# Designing a minibinder against a Rosaceae polyphenol oxidase

The target is a chloroplastic-like polyphenol oxidase from Rosaceae, possibly a single domain of it.

Target sequence: MSETPPAFGESEAYAAAESTSKKVVELTEFPITMDSVISVTVPRPKKCRTKEEKEEEEEVLAIQGIEFVADELVKFDVHVNDDEDDLSRPDNSEFAGSFVYLPHRRKTVTTSLRLGITDLLDDLGADEDDSIKVTLVPKCVKRPVTIGKLKIEFLK

Starting binder sequence: QEEEEELVRYTLIIWPSEDGVGPPIYIYVEIEDPEEIEEAIELIIEALAENIPEIEEEDVEDFKTFYEAVEEVMERIVERRGGVYFELRREVQ

Predicted structure:
């Protein structure tokens, strides 16, 4: 059985070095310092909820244990990409919201961000998936930001 | 309990559309003294301008509370530009 692998990636090495630095991580690696763009797959507690269930509880992406020194602006964006594998759809990545913490005094702050994603997942066609991919994009790098935990939960 | 009343945390949630559809911007603000309100409002406006095009500078008058200042500024932004919906939450712990 002879198989010739395609010449792949040679011209891309140059472009990849210039375009982005993205780190794919696992939930077990958290807490993690967000020193680059981070992408992680997050399981959903339940998929394909009924209309009544979606009306009773919001599906929420909870980003917890966000820790930093609050004397400089801290800013990052959150994207949800349910599917970059063999179901590749154009525009799978969708902006889910921004975290902006205004500078105050030099002290360590720990806080959280909760983003409702019920409608977003329906719009992305991701409601039938067991998990989603969450990408955190730092937008201001003056202070290191630690992310303690990501999870999806339902809230009334 | 009357022994603590200095630091208050606020969360300003802004949708850059008139109907509140689409992804929000969460702006977290800490206010310790009334003197900080004017600067905090200026920082909010700067943050909005980076994320929502065509946000103009707003003058801030002396107000009794941060909440009152934010509401007035946001209402002026909505009147002038449209396309913004917001919610301000005061953290009570």
């Amino acid at each position: 059985m002879s198989e010739t692998p395609p010449a792949f990636g040679e011209s891309e090495a140059y472009a990849a070095a210039e375009s982005t630095s993205k780190k794919v991580v696992e939930l077990t690696e958290f807490p993690i310092t967000m020193d680059s763009v981070i992408s992680v797959t997050v399981p959903r507690p339940k998929k394909c909820r009924t209309k009544e269930e979606k009306e009773e509880e919001e599906e929420v992406l909870a980003i917890q244990g966000i820790e930093f020194v609050a004397d400089e602006l801290v800013k990052f964006d959150v994207h949800v990409n349910d599917d970059e594998d063999d179901l590749s759809r154009p525009d799978n990545s969708e902006f889910a919201g921004s975290f902006v913490y205004l500078p105050h005094r030099r002290k360590t702050v720990t806080t959280s961000l909760r983003l409702g994603i019920t409608d977003l997942l329906d719009d992305l066609g991701a409601d039938e998936d067991d998990s989603i991919k969450v990408t955190l994009v730092p937008k201001c790098v003056k202070r290191p930001v630690t992310i303690g935990k990501l999870k999806i939960e339902f809230l009334k | 309990q009357e022994e603590e009343e200095e630091l208050v945390r606020y969360t300003l949630i802004i949708w850059p559309s008139e109907d509140g559809v689409g992804p929000p911007i969460y702006i977290y603000v800490e206010i310790e003294d009334p003197e900080e309100i004017e600067e905090a409002i200026e920082l909010i406006i700067e943050a909005l301008a980076e994320n929502i095009p065509e946000i103009e500078e707003e003058d801030v008058e002396d107000f009794k509370t941060f909440y009152e200042a934010v509401e007035e500024v946001m209402e002026r932004i909505v009147e002038r530009r449209g396309g913004v919906y917001f919610e301000l939450r005061r953290e009570v712990q």

All structures and outcomes described here are computed rather than measured, and real binding may differ.

## The pairing strand and its neighbouring helix

The first candidate makes the binder substitutions R9K+Y28L+A40F. Binder Y28 lies against target F99 and Y101, pairs its backbone with V100 and L102, and hydrogen-bonds to the S112 backbone. Binder R9 only grazes target Y101 and T110, as binder A40 does target L102. Against the starting design, the prediction is far worse. No reliable bound arrangement emerges, so neither a particular contact nor a single substitution can be blamed.

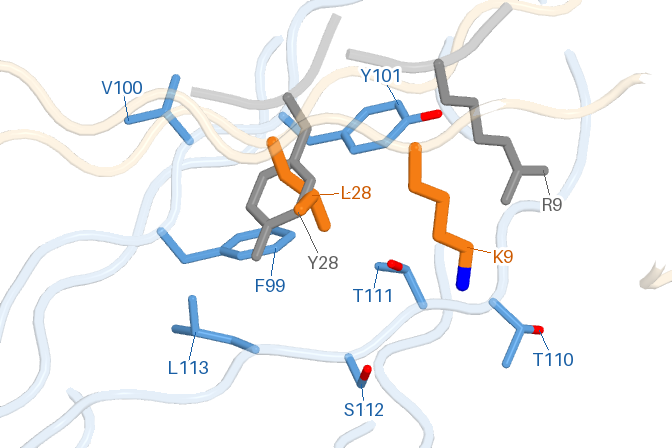
Binder Y28L and R9K near target F99, Y101 and T110, with old side chains gray, new ones orange and target residues blue. Dashes in these pictures mark polar contacts in a single prediction; the text follows the consensus of the predictions, so the two can differ.

E36V replaces a glutamate in the binder's first helix that hydrogen-bonds to target H104 and forms a salt bridge with R105. Following this substitution, the binder is expected to bind much more weakly. Valine finds no lasting partner. Binder R9 and E32 gain hydrogen bonds to target T111 and H104, while binder N51 loses its bond to target K75. Removing a polar side chain beside this basic loop may be the cost, at least in this design.

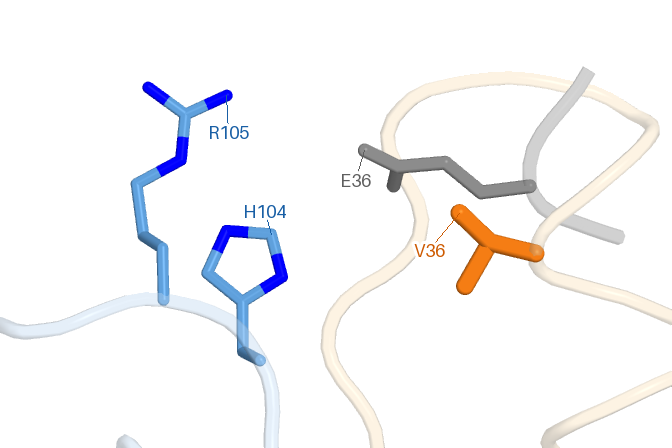
Binder E36V beside target H104 and R105.

The next candidate is P24M+E36D+L43F. Binder loop residue P24 bonds through its backbone to target S98 and touches L115. On the helix, binder E36 holds target H104 and R105, and binder L43 rests on target L102 and P103. Predicted affinity falls sharply. The methionine and phenylalanine keep the old contacts, while the aspartate retains only target H104. Its shorter reach may matter, but these substitutions are not tested separately.

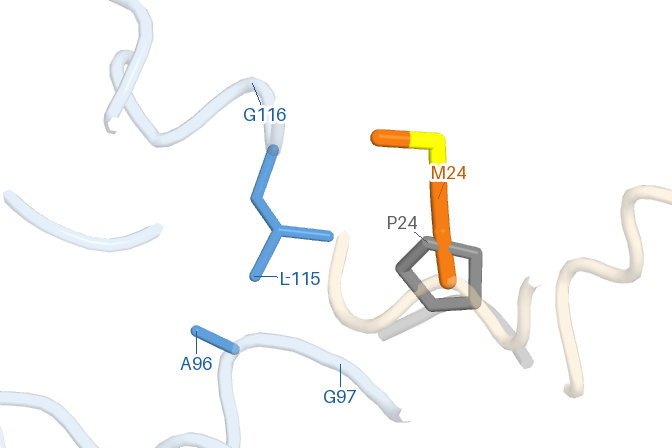
Binder P24M near target A96, G97 and L115.

P24D alone changes that same proline, with its backbone bond to target S98 and its packing against L115. Compared with the best design so far, still the starting one, it is modelled as far worse. The binder cannot be placed reliably. A plausible inference is that a charged carboxylate is poorly tolerated beside the target's nonpolar L115.

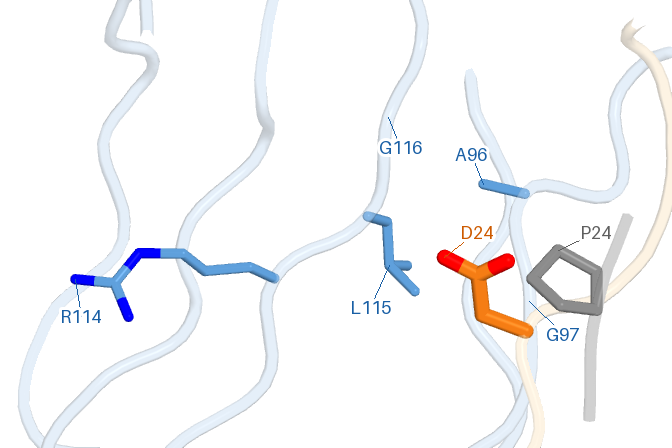
Binder P24D near target G97, R114 and L115.

Y28V shrinks the tyrosine in the binder's second strand that covers target F99 and Y101 and reaches the S112 backbone. With this substitution, the binder is expected to bind about as strongly as before. Valine keeps the packing and the backbone pairing with target V100 and L102, though the S112 bond disappears, as does binder N51's bond to target K75. The tyrosine hydroxyl therefore seems dispensable. Y28V is not carried forward.

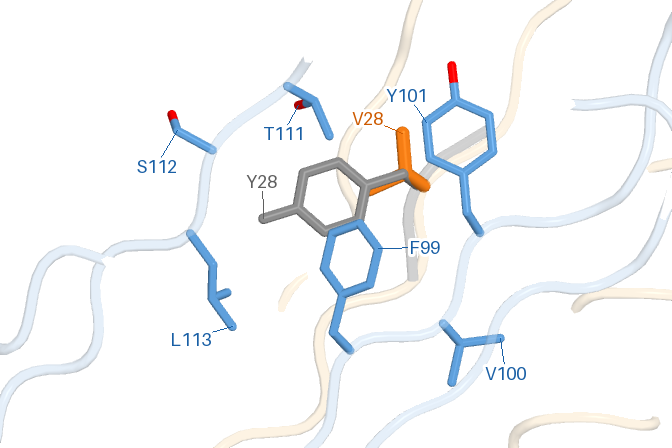
Binder Y28V beside target F99, Y101 and S112.

E32Y+E36M+L43F replaces the binder glutamates that pair with target R105, along with the leucine resting on target L102 and P103. Predicted affinity drops steeply. The binder shifts: its Y32 lies against target H104, its M36 merely brushes P103, and its F43 meets L73 and L102. Backbone bonds from binder P24 to target S98 and from binder Y26 to target V100 are lost, suggesting that the combination pulls the paired strands out of alignment.

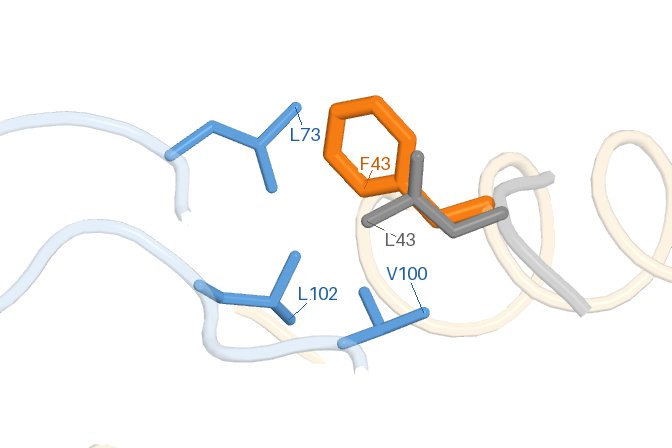
Binder L43F near target L73, V100 and L102, with the old binder overlaid on the new pose.

E30P+E36Q+E50Q removes acidic side chains from the binder's strand and helix. Binder E30 contacts target Y101, H104 and K107, binder E36 engages target H104 and R105, and binder E50 pairs with target K75. Relative to the best design so far, the computed result is far worse. Proline keeps only the packing on target Y101, binder Q36 makes only glancing contact, and binder Q50 hydrogen-bonds to target K75. The lost salt bridges probably contribute, and proline may also strain the strand.

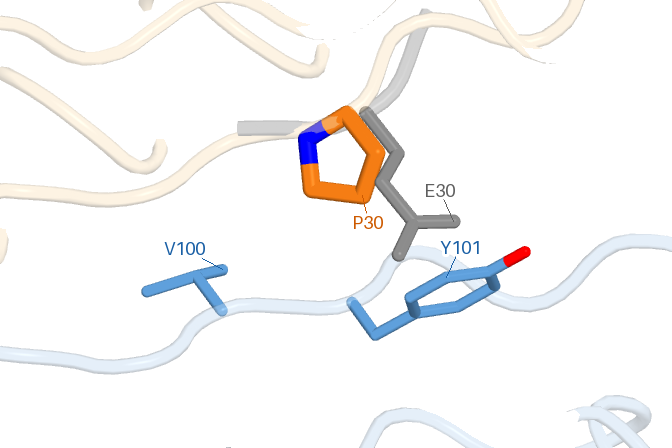
Binder E30P near target V100 and Y101, with the old binder overlaid on the new pose.

V29W enlarges a binder strand residue that sits against target L102. After this substitution, binding is predicted to be much weaker. Tryptophan still touches L102 and the helix gains some packing, but binder Y26 and Y28 lose their bonds to the backbone of target R114 and S112, and binder E30 stops packing against target H104. The large ring seems to fit only by disturbing its neighbours.

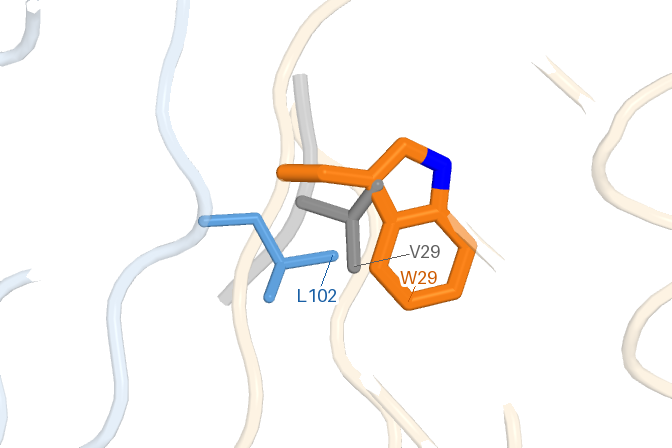
Binder V29W against target L102.

## A loop outside the contact surface

D59E lengthens an acidic binder loop residue that has no persistent contact with the target. Set against the best design so far, it is predicted to be about equivalent. Glutamate finds no partner either, as is reasonable for a conservative change away from the interface. The starting design remains the reference.

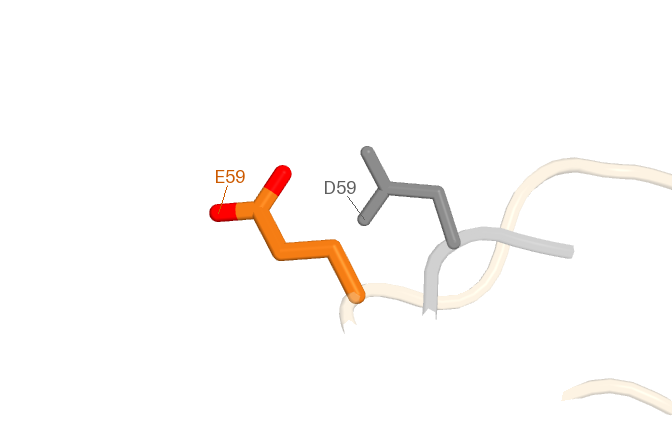
Binder D59E, with no target residue near enough to draw.

## Along the strand and its flanking loops

Y26T+Y28F+N51D alters the binder's strand and helix together. Binder Y26 pairs with target S98 and V100, touches L113 and L115, and bonds to the R114 backbone. Binder Y28 covers target F99 and Y101 and bonds to S112, while binder N51 bonds to target K75. Following these substitutions, the binder is expected to bind more strongly, and all three are carried forward.

The backbone pairing survives. Binder T26 still touches target L113, binder F28 adds packing on target T111, and binder D51 only skims target K75. The bonds to target R114 and S112 are gone, as is binder I25's packing on target S98. Threonine's preference for strands and phenylalanine's nonpolar ring may suit this surface, but the gain belongs to the combination.

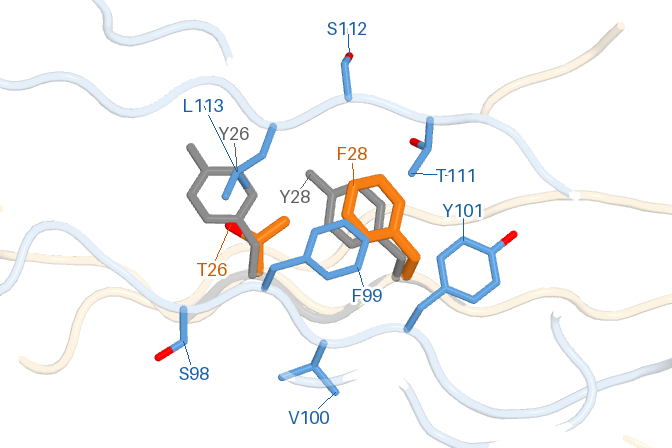
Binder Y28F and Y26T along target S98, F99, Y101, T111 and L113.

E30W replaces the binder glutamate that packs against and hydrogen-bonds to target Y101 and H104 and forms a salt bridge with K107. Predicted affinity goes down from the new best design. Tryptophan keeps the packing and the Y101 bond, but loses the H104 bond and the salt bridge, and binder E36 also loses its bond to target H104. Aromatic bulk apparently cannot replace the charge here.

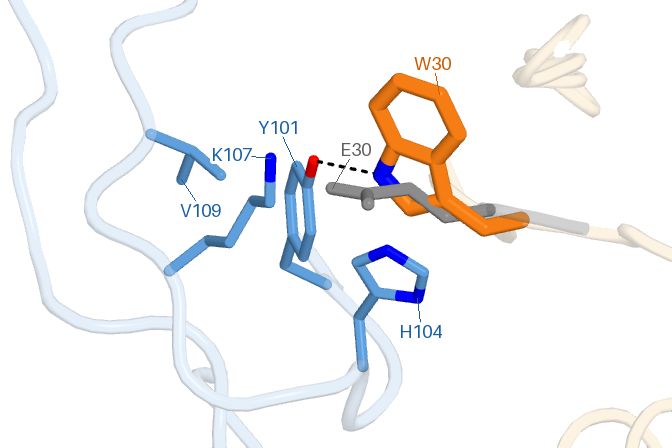
Binder E30W among target Y101, H104 and K107.

In L7R+T26M+E36Q, binder L7 starts out grazing target H104 and K107, binder T26 pairs with the target strand and touches L113, and binder E36 holds target H104 and R105. Against the best design so far, this candidate is modelled as far worse. Methionine preserves the threonine's contacts, but neither arginine nor glutamine settles on the target, and binder E30 loses its packing on target Y101. A more positive surface facing the target's basic loop is one possible cause.

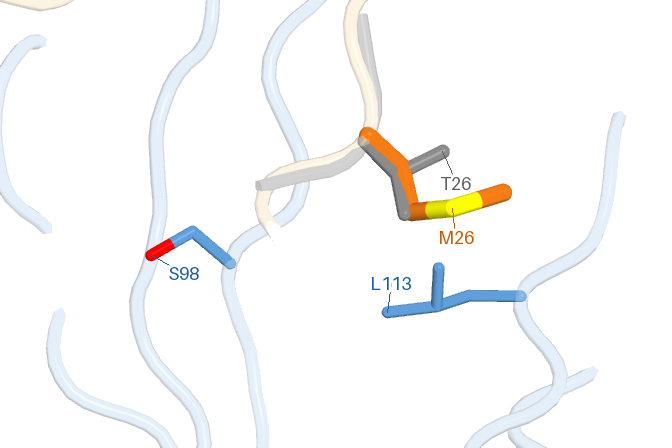
Binder T26M beside target S98 and L113.

L7F changes only the binder leucine at the fringe of target H104 and K107. With it, the binder is predicted to bind about as well as before. Phenylalanine now lies against target K107, but this peripheral contact seems to add little, and the substitution is not kept.

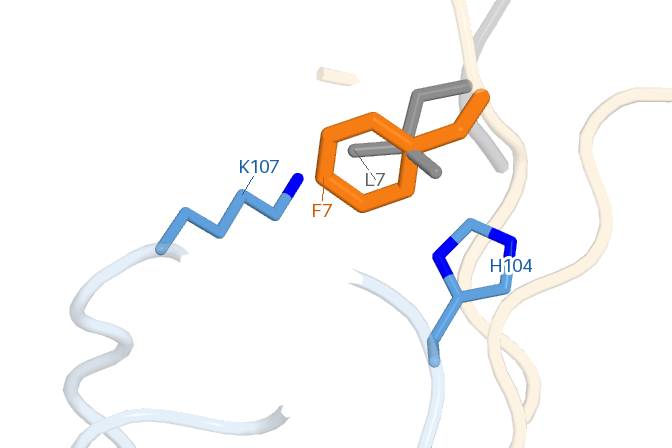
Binder L7F near target H104 and K107.

P24A trims the binder proline that bonds to target S98 and touches L115. Predicted affinity stays about the same. Alanine keeps the backbone bond and gives up the L115 contact, while binder I14, P16 and I25 gain packing on target F8. The proline ring appears nonessential, although the new packing may mask a loss. The best design so far retains proline.

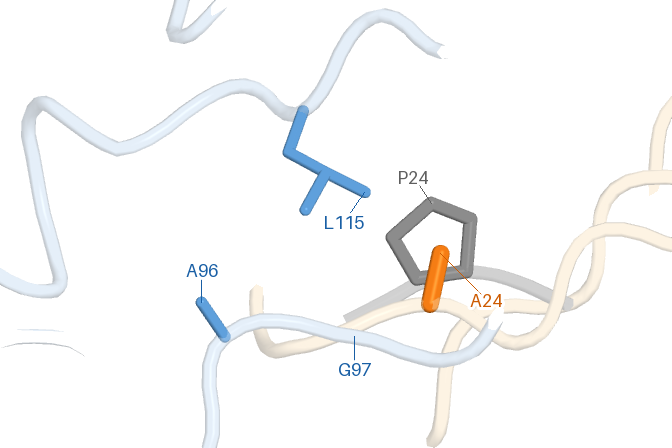
Binder P24A near target A96, G97 and L115.

T26P+E32M+E50D changes the binder threonine paired with target S98 and V100, plus the glutamates that form salt bridges with target R105 and K75. Beside the best design so far, the prediction is far worse. Proline, which has no backbone NH, loses the hydrogen bond to target S98. Binder M32 rests on target H104, and binder D50 scarcely reaches target K75. Broken strand pairing and lost salt bridges could each contribute.

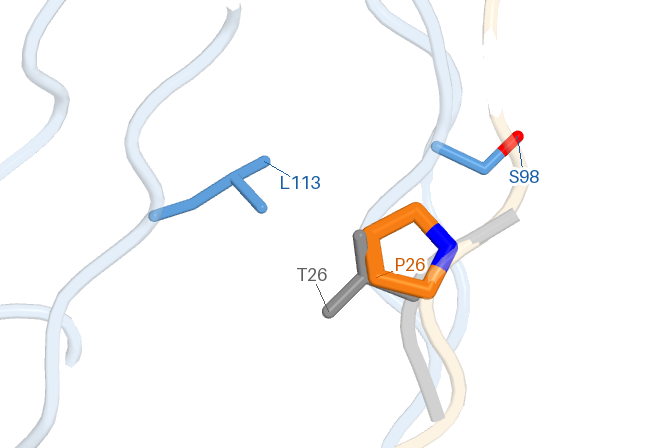
Binder T26P beside target S98 and L113.

## The face of the first helix

E36T replaces the binder glutamate that engages target H104 and R105. Following this substitution, modelled binding is about as strong as before, and glutamate is retained. Threonine makes no lasting target contact, while binder I14, P16 and I25 gain packing on target F8. The salt bridge is thus not always needed. Threonine's polarity or the added packing might explain the contrast with E36V, but the parent designs also differ.

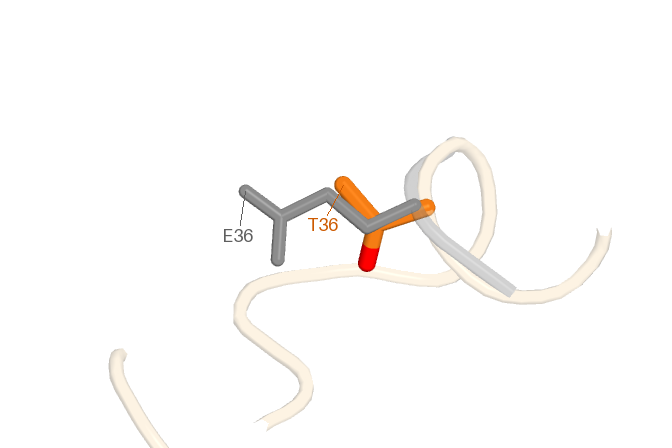
Binder E36T, with the old binder overlaid on the new pose and no target residue near enough to draw.

A47V enlarges a binder helix alanine that only just reaches target K75 and V100. Predicted affinity goes up, and the substitution is kept. Valine settles against target L73 and V100, probably filling nonpolar space that alanine leaves open. Binder E30 loses its hydrogen bond to target H104, and binder I14, P16 and I25 gain packing on target F8. Since that packing also appears with P24A and E36T without a predicted gain, valine's own contacts are the likelier explanation.

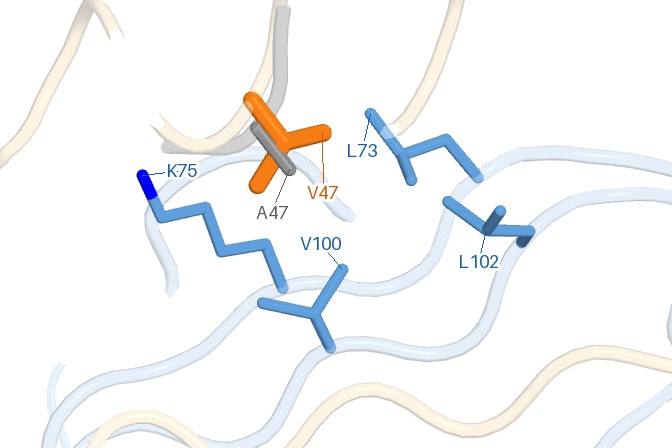
Binder A47V among target L73, K75, V100 and L102, with the old binder overlaid on the new pose.

## The whole interface

The best design overall carries Y26T+Y28F+A47V+N51D. It is predicted to bind better than the starting design, with a confidently modelled interface.

Final binder sequence: QEEEEELVRYTLIIWPSEDGVGPPITIFVEIEDPEEIEEAIELIIEVLAEDIPEIEEEDVEDFKTFYEAVEEVMERIVERRGGVYFELRREVQ

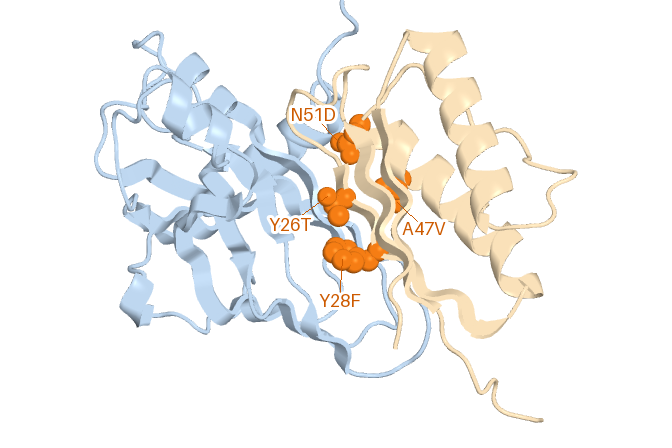
The final complex, with the target pale blue, the binder pale orange and side chains that differ from the start as orange spheres.

The predictions favor a binder whose residues 24, 26 and 28 pair backbone to backbone with target S98, V100 and L102. Binder position 24 accepts proline or alanine, 26 suits threonine in the combination tested, and 28 takes a nonpolar side chain such as phenylalanine or valine over target F99 and Y101.

They also favor moderately sized aliphatic residues at binder positions 27, 29, 43, 44 and 47, covering the patch formed by target L73, V100 and L102. Valine at 47 is the only predicted gain traced to a single substitution. Acidic residues suit the rim: in the final model, binder E30 pairs with target K107, binder E32 and E36 with target R105, and binder E50 and D51 with target K75. Binder position 36 can also tolerate threonine.

On the binder, the predictions argue against aspartate at 24, tryptophan at 29 or 30, and valine at 36. Evidence from combined substitutions also disfavors proline within the pairing strand and removing several of the rim's acidic side chains at once.